# Fitting a nanobody to a bacterial Rieske domain

The surface this nanobody covers on its target, a bacterial Rieske domain-containing protein, is a patchwork of a short helix, neighbouring strands and loops, with both nonpolar and charged side chains. What follows is a ranked series of variants against that patch. All structures and verdicts on binding come from prediction, and none has been checked by experiment.

Target sequence: MSAFVKAARVAELAPGTMKQVAIGPRRVLLANVGGQFFAVDDTCTHEDASLSRGVLRGEWVKCPLHGSRFNVRTGEVVEDPASETLATYPVRIEGDEVWIGTPS

Starting nanobody: EVQLVESGGGLVQPGGSLTLSCAASGSLSGFLIMAWYRQAPGKKRELVAGITSDGSTEYMDSVKGRFTISRDNAKNSVYLQMNSLRAEDTAVYYCAAIGRRGGLYQYYWGQGTLVTVSS

The two are predicted to dock like this:
């Protein structure tokens, strides 16, 4: 069972925005895509760049370093040079609070 | 459905004050959060202040101590009192009502009211 921790309040992220949050020792990208929240590793799998410093367009985040794109819903690479998926994190919404669990 | 109409924006000198108002047509009773967001040219829309149905408030760091959000359920309205205004507060301010339907957060937006802080 995954432990969930409060990561943000819903209003903190307008639709189409994202932010880095800390879940224990992990840096996690939390995104609001059209009123739905997704969480993935914040570190680009190509090189150690922060994805939350990049650009979010729809369900895709573009790494600011070499332009790899990932789907924030699934973690899948959608544009090279990255070739490995991002870990995804379960997200639970409780009232006005966004809670993130550990992967798996 | 709810419609939101903002008013109270305008030109103000640094250090000045404005009160923004957001009048709702339709009931606000189904909405979890009422909030003010702002968007400056070339920037993403960001939360300024939010108030939940139970009265809890939150503010972005740069406005804490200067801005106060409040709601008046009898008038179906939400307010943002802005004091000690600075040039960086210049933006279009949007009222939002945020509710949940079918596992998604639904956002209802006003049309925005421009606040310009300039000498």
């Amino acid at each position: 069972m995954s432990a969930f921790v409060k990561a943000a309040r819903v209003a903190e992220l307008a639709p189409g925005t994202m932010k880095q949050v800390a879940i224990g020792p992990r840096r996690v990208l939390l995104a609001n895509v059209g009123g739905q929240f997704f969480a993935v590793d914040d570190t680009c799998t190509h090189e150690d760049a922060s994805l939350s410093r990049g650009v979010l367009r729809g369900e895709w985040v573009k790494c600011p370093l070499h332009g790899s794109r990932f789907n924030v819903r699934t973690g899948e690479v959608v544009e090279d040079p990255a070739s490995e998926t991002l870990a995804t994190y379960p997200v639970r919404i409780e009232g006005d609070e966004v809670w993130i669990g550990t992967p798996s | 459905e709810v419609q939101l109409v903002e008013s109270g924006g305008g030109l103000v000198q640094p250090g000045g004050s404005l009160t923004l108002s957001c009048a709702a047509s339709g009931s606000l009773s189904g909405f979890l959060i009422m909030a003010w967001y702002r968007q400056a040219p070339g920037k993403k829309r960001e939360l300024v202040a939010g108030i939940t149905s139970d009265g809890s408030t939150e503010y972005m760091d740069s406005v804490k101590g200067r801005f106060t959000i409040s709601r008046d359920n009898a008038k179906n309205s939400v307010y943002l009192q802005m004091n000690s205004l600075r040039a960086e507060d210049t933006a279009v301010y949007y009222c939002a009502a945020i509710g949940r339907r079918g596992g998604l957060y639904q956002y209802y937006w006003g049309q925005g009211t421009l606040v310009t802080v300039s000498s």

Numbering runs sequentially along each chain, without an antibody scheme. The target's helix holds V10, A11 and E12. Its strands supply R9, N32, Q36, F37 and I93, and its loops add A14, P15, G35 and D96. The nanobody meets this surface with its three binding loops, CDR1 to CDR3, and part of its framework. Each design makes one mutation in the baseline, the best design so far, and is compared with it.

## I98Y

Problem: What happens when I98Y puts an aromatic ring in CDR3?

Solution: The design ranks lower than the start. Binder I98 rests against target A11, whereas the tyrosine variant cannot be placed reliably on the target. The ring may be too bulky to sit beside the helix. The start remains the baseline.

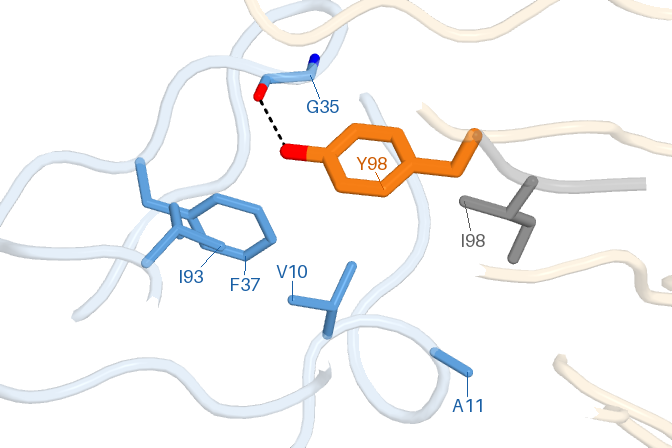
I98Y near target V10, A11 and F37, with the old side chain in gray, the new one in orange and target residues in blue. Throughout, dashed lines are the polar contacts of just the one model drawn; the description keeps to bonds found in a majority of the models.

## L104K

Problem: How does L104K, trading a nonpolar CDR3 side chain for a charged one, affect the ranking?

Solution: The modelled interaction gets much stronger. Both leucine and lysine lie against target Q36, so the contacts do not explain the gain. Lysine may simply suit a polar neighbourhood, offering a carbon chain for packing and a tip comfortable in water. L104K joins the baseline.

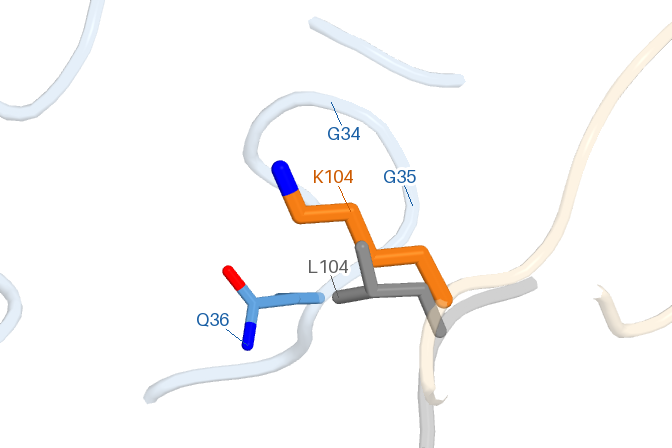
L104K beside target G34, G35 and Q36.

## I33Y

Problem: What does I33Y, a larger side chain in CDR1, do?

Solution: It ranks far lower. Binder I33 nestles against target V10, A11 and D96, spanning the helix and a loop. With tyrosine, no dependable bound arrangement emerges, which suggests that a long, flat ring fits this spot poorly.

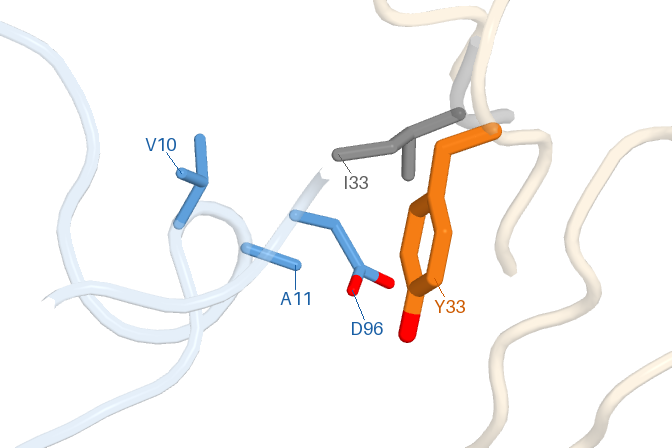
I33Y with target V10, A11 and D96.

## I33L

Problem: Does it matter if I33L keeps the size and moves only the branch point?

Solution: The ranking is essentially unchanged. Leucine only grazes target A11 and D96 and loses V10. Binder T52 and I98 also lose their contacts, while binder E58 is no longer close to the like-charged target E12. These effects may offset one another. The baseline keeps isoleucine.

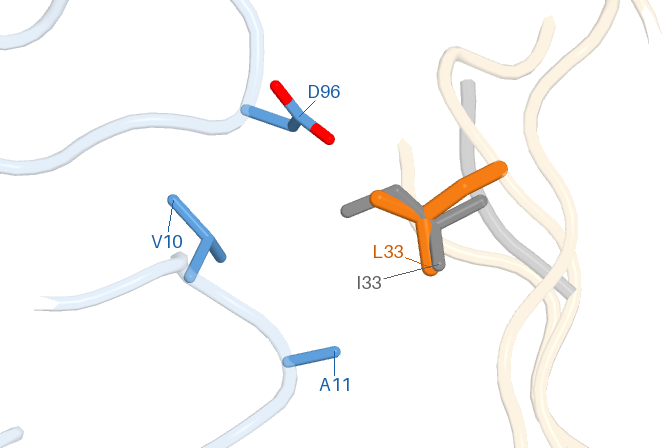
I33L against target V10, A11 and D96.

## E58Y

Problem: What follows when E58Y replaces a CDR2 acid with an aromatic residue?

Solution: The modelled interaction gets weaker. Binder E58 forms a salt bridge with target R9, though it also sits near the negative target E12. Tyrosine touches target R9 and A11, and binder Y107 gains a hydrogen bond to the backbone of target L13. The lost charge pair apparently outweighs these gains, and E58 stays.

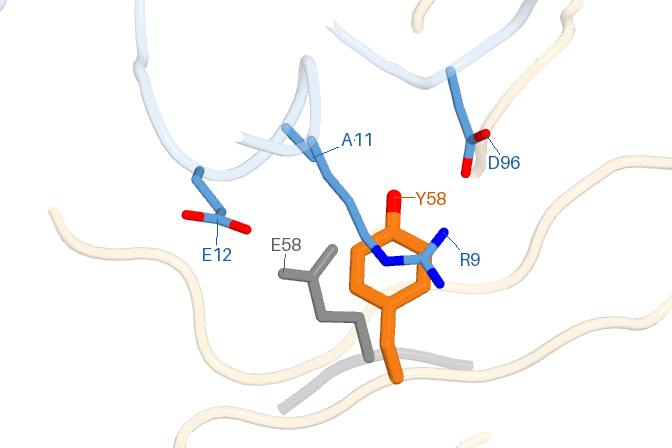
E58Y among target R9, A11, E12 and D96.

## Y105N

Problem: How does the design fare with Y105N, a small amide in place of a CDR3 ring?

Solution: It falls far below the baseline. Binder Y105 lies against target V10, F37 and I93, shares a backbone hydrogen bond with G35, and hydrogen bonds to the backbone of G95. The asparagine variant has no trustworthy placement, probably because a short polar group cannot cover that hydrophobic cluster.

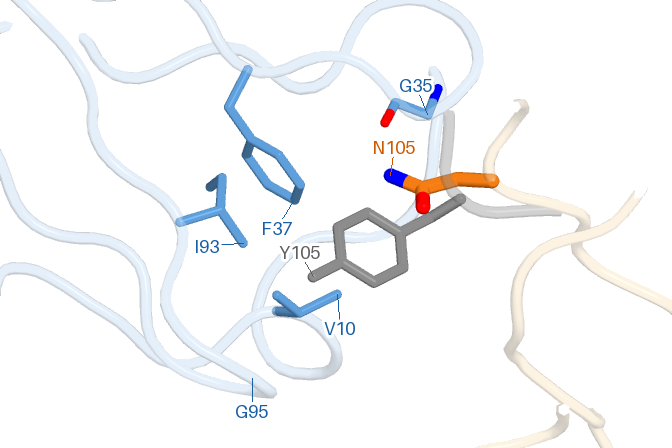
Y105N laid onto the earlier design's pose, with target V10, G35, F37, I93 and G95.

## Y107H

Problem: What is the effect of Y107H, exchanging one polar ring for another in CDR3?

Solution: The result is a much lower rank. Binder Y107 leans on target P15 and hydrogen bonds to target N32. With histidine, the predicted complex becomes uncertain. Its smaller, more polar ring may neither cover the proline well nor reach the asparagine.

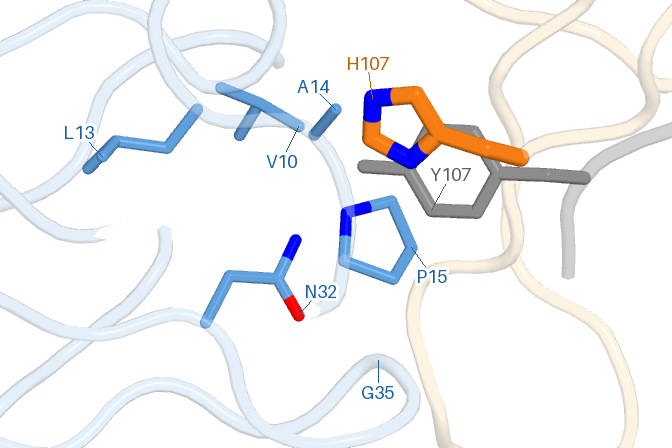
Y107H near target A14, P15 and N32.

## T52L

Problem: Does T52L, adding hydrophobic bulk to CDR2, shift the result?

Solution: The modelled interaction holds steady. Leucine touches target D96 just as threonine does, and its extra carbons find no new partner. The baseline retains T52.

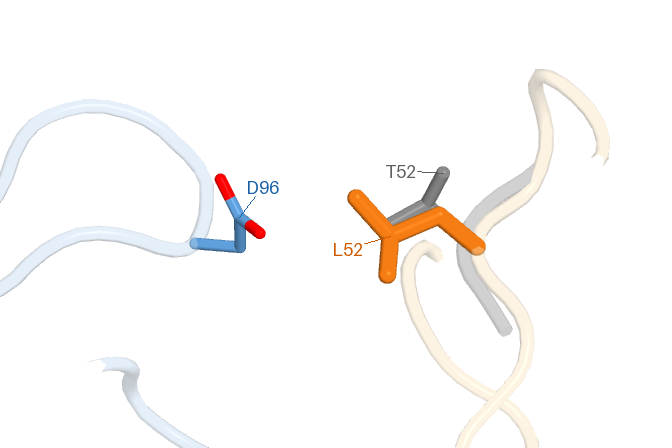
T52L next to target D96.

## I33N

Problem: What if I33N makes this CDR1 position polar at a similar size?

Solution: The design ranks far lower. Isoleucine's contacts with target V10, A11 and D96 give way to a complex that cannot be modelled with confidence. Since leucine is tolerated and tyrosine is not, the position seems to need both nonpolar character and modest size.

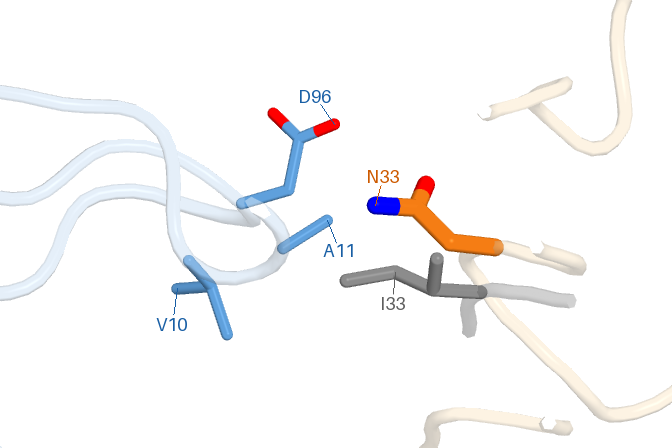
I33N facing target V10, A11 and D96.

## Y107I

Problem: Where does Y107I, with a branched aliphatic side chain, rank?

Solution: It lands well below the baseline, a large drop. Isoleucine has neither the flat face that tyrosine sets on target P15 nor the hydroxyl that can reach target N32, and the variant's binding geometry is unresolved. Hydrophobicity alone appears insufficient here.

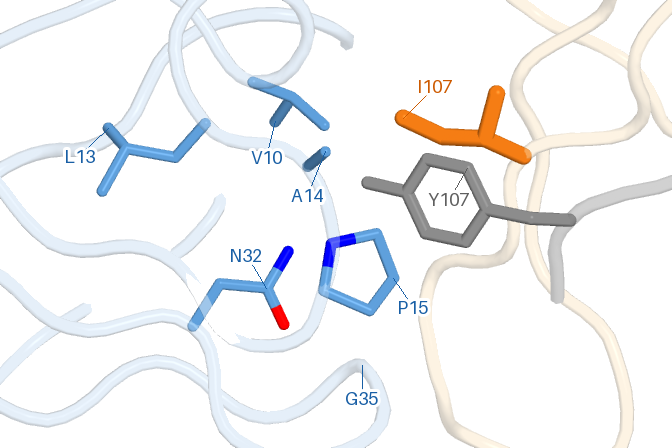
Y107I with target V10, P15 and N32.

## Y107F

Problem: What changes when Y107F removes only the hydroxyl?

Solution: The modelled interaction weakens, though less than with histidine or isoleucine. Phenylalanine keeps target P15 and adds V10 and A14, but loses the hydrogen bond to N32. Binder L32 also parts from target D96, and binder Y37 from target A14. Together, the three variants suggest that the six-membered ring and its hydroxyl both contribute, and Y107 stays.

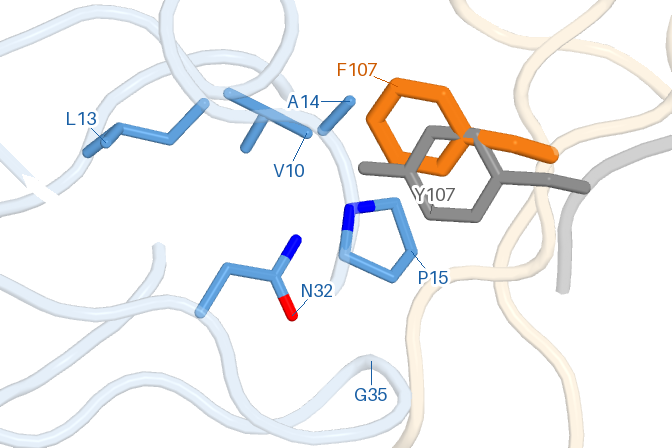
Y107F beside target V10, A14, P15 and N32.

## Y105K

Problem: How does Y105K, a second lysine next to binder K104, perform?

Solution: It ranks much lower. No convincing complex replaces the one in which tyrosine covers target V10, F37 and I93. Unlike position 104, this position faces hydrophobic side chains, where losing a ring and introducing a charge is likely to be costly.

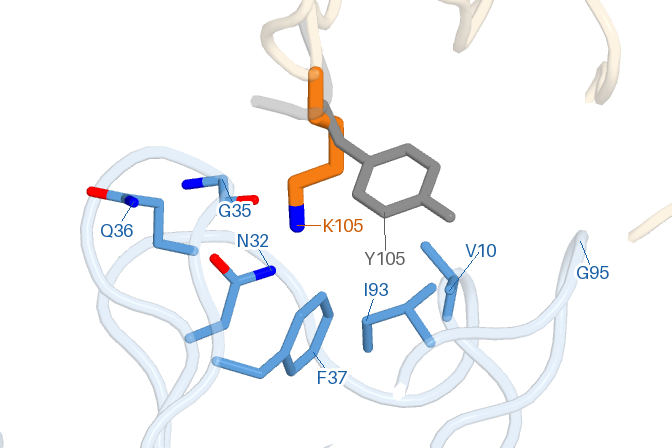
Y105K superimposed on the earlier design's pose, near target V10, G35, F37 and I93.

## I98Y with L104K in place

Problem: What does I98Y do now that the baseline carries L104K?

Solution: This time it ranks far lower. Isoleucine again contacts target A11, and the tyrosine variant again lacks a reliable placement. Seeing this in two backgrounds supports the idea that space by the helix is limited.

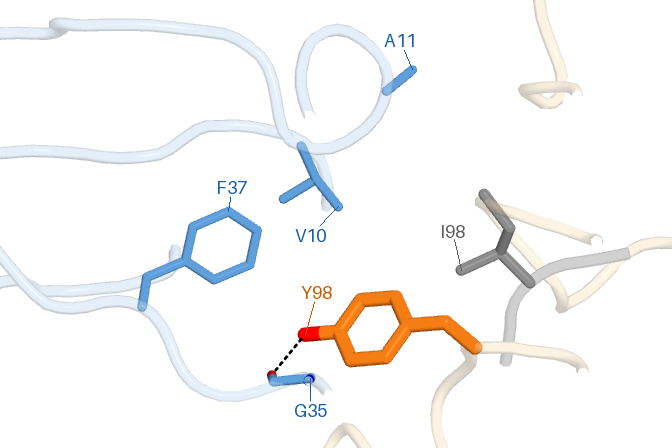
I98Y alongside target V10, A11, G35 and F37.

## M34V

Problem: What comes of M34V, a shorter, branched side chain in CDR1?

Solution: The modelled interaction gets stronger. Neither residue makes a consistent contact with the target, so any explanation is tentative. Binder L32 loses target G95, binder T52 loses target D96, and binder E58 is no longer near target E12. Valine may adjust how the loop sits and indirectly ease that repulsion. The baseline now carries L104K+M34V.

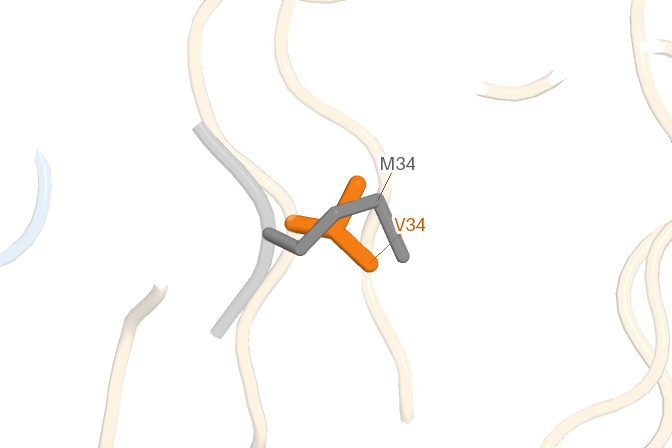
M34V, with no target residue close enough to be drawn.

## I33W

Problem: How does the new baseline respond to I33W, which brings a double ring?

Solution: Its rank drops steeply. Where isoleucine fits against target V10, A11 and D96, tryptophan leaves the prediction without a settled complex. Tryptophan is largely hydrophobic, so size and shape are the likelier trouble, as with tyrosine.

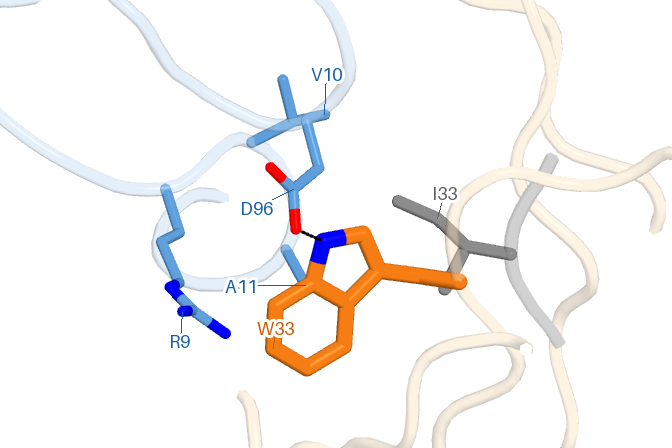
I33W near target R9, V10, A11 and D96.

## L32S

Problem: What happens when L32S gives CDR1 a small hydroxyl side chain?

Solution: The design ranks higher. Leucine merely rests against target D96, whereas serine hydrogen bonds to it. Binder Y105 also gains packing and a hydrogen bond with D96, giving up its bond to the backbone of target G95. The aspartate plausibly prefers these polar partners to a hydrocarbon neighbour. L32S is carried forward.

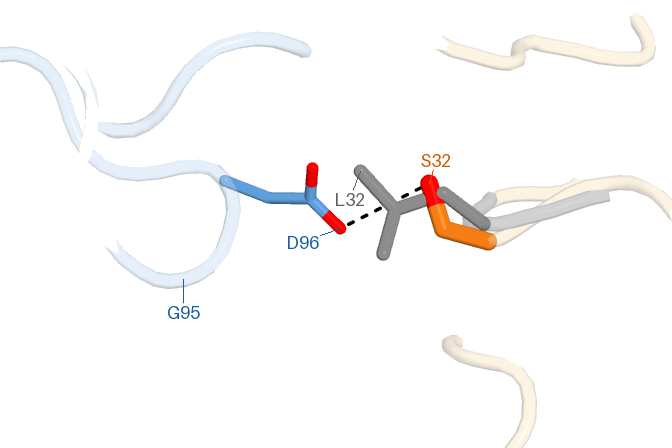
L32S beside target G95 and D96.

## G103E

Problem: Does G103E, adding an acidic side chain to CDR3, make a difference?

Solution: It ranks about level with the baseline. Glycine brushes target Q36, and glutamate makes only glancing contact with target G35 and Q36. That seems too little to matter, and G103 is kept.

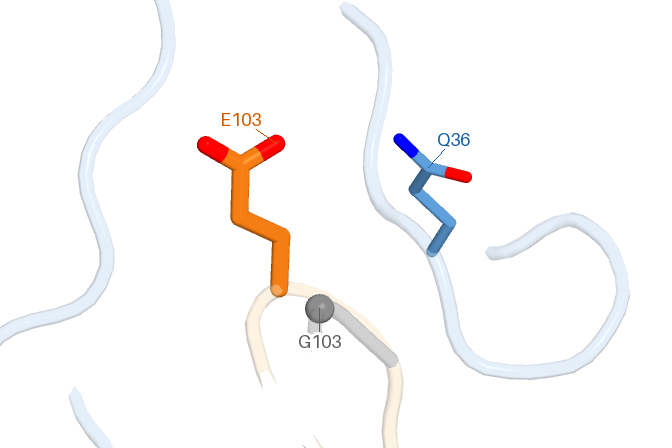
G103E next to target Q36.

## L32S+M34V+L104K

The best design overall combines L32S+M34V+L104K. It ranks far higher than the start, and its interface is predicted with confidence.

Final nanobody: EVQLVESGGGLVQPGGSLTLSCAASGSLSGFSIVAWYRQAPGKKRELVAGITSDGSTEYMDSVKGRFTISRDNAKNSVYLQMNSLRAEDTAVYYCAAIGRRGGKYQYYWGQGTLVTVSS

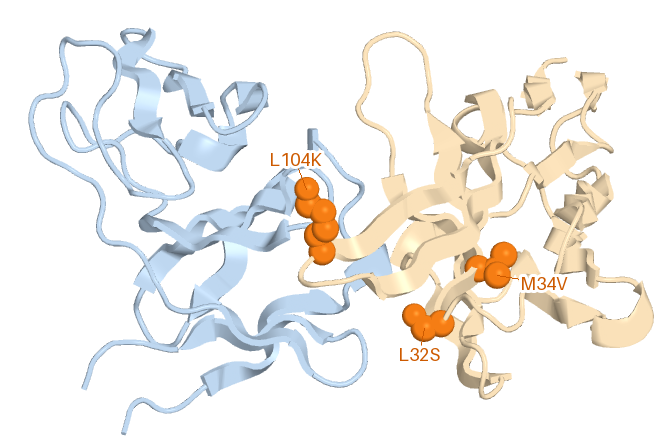
The whole final complex, with the target in pale blue, the binder in pale orange and the side chains changed by L32S+M34V+L104K as orange spheres.

## What this target wants from a binder

The predictions favor two tyrosines in CDR3. Binder Y105 covers target V10, F37 and I93 while hydrogen bonding to G35 and D96. Binder Y107 sets its ring on target P15 and bonds to N32. Every replacement tried at either position ranks lower.

Against the target's helix, they favor compact aliphatic side chains: isoleucine or leucine at binder position 33, and isoleucine at 98. The framework helps cover the same helix, with binder Y37 bonding to the backbone of target A11 and binder L47 resting on A11 and E12, though neither is varied here.

Around this core, the preferred binder residues are polar: E58 to pair with target R9, S32 to bond with target D96, and K104 beside target Q36. Valine at binder position 34 helps without a steady contact, while the mutations tried at 52 and 103 make little difference.

For a strong predicted interaction, avoid aromatic bulk at binder positions 33 and 98, a polar residue at 33, loss of the salt bridge at 58, and replacement of either Y105 or Y107.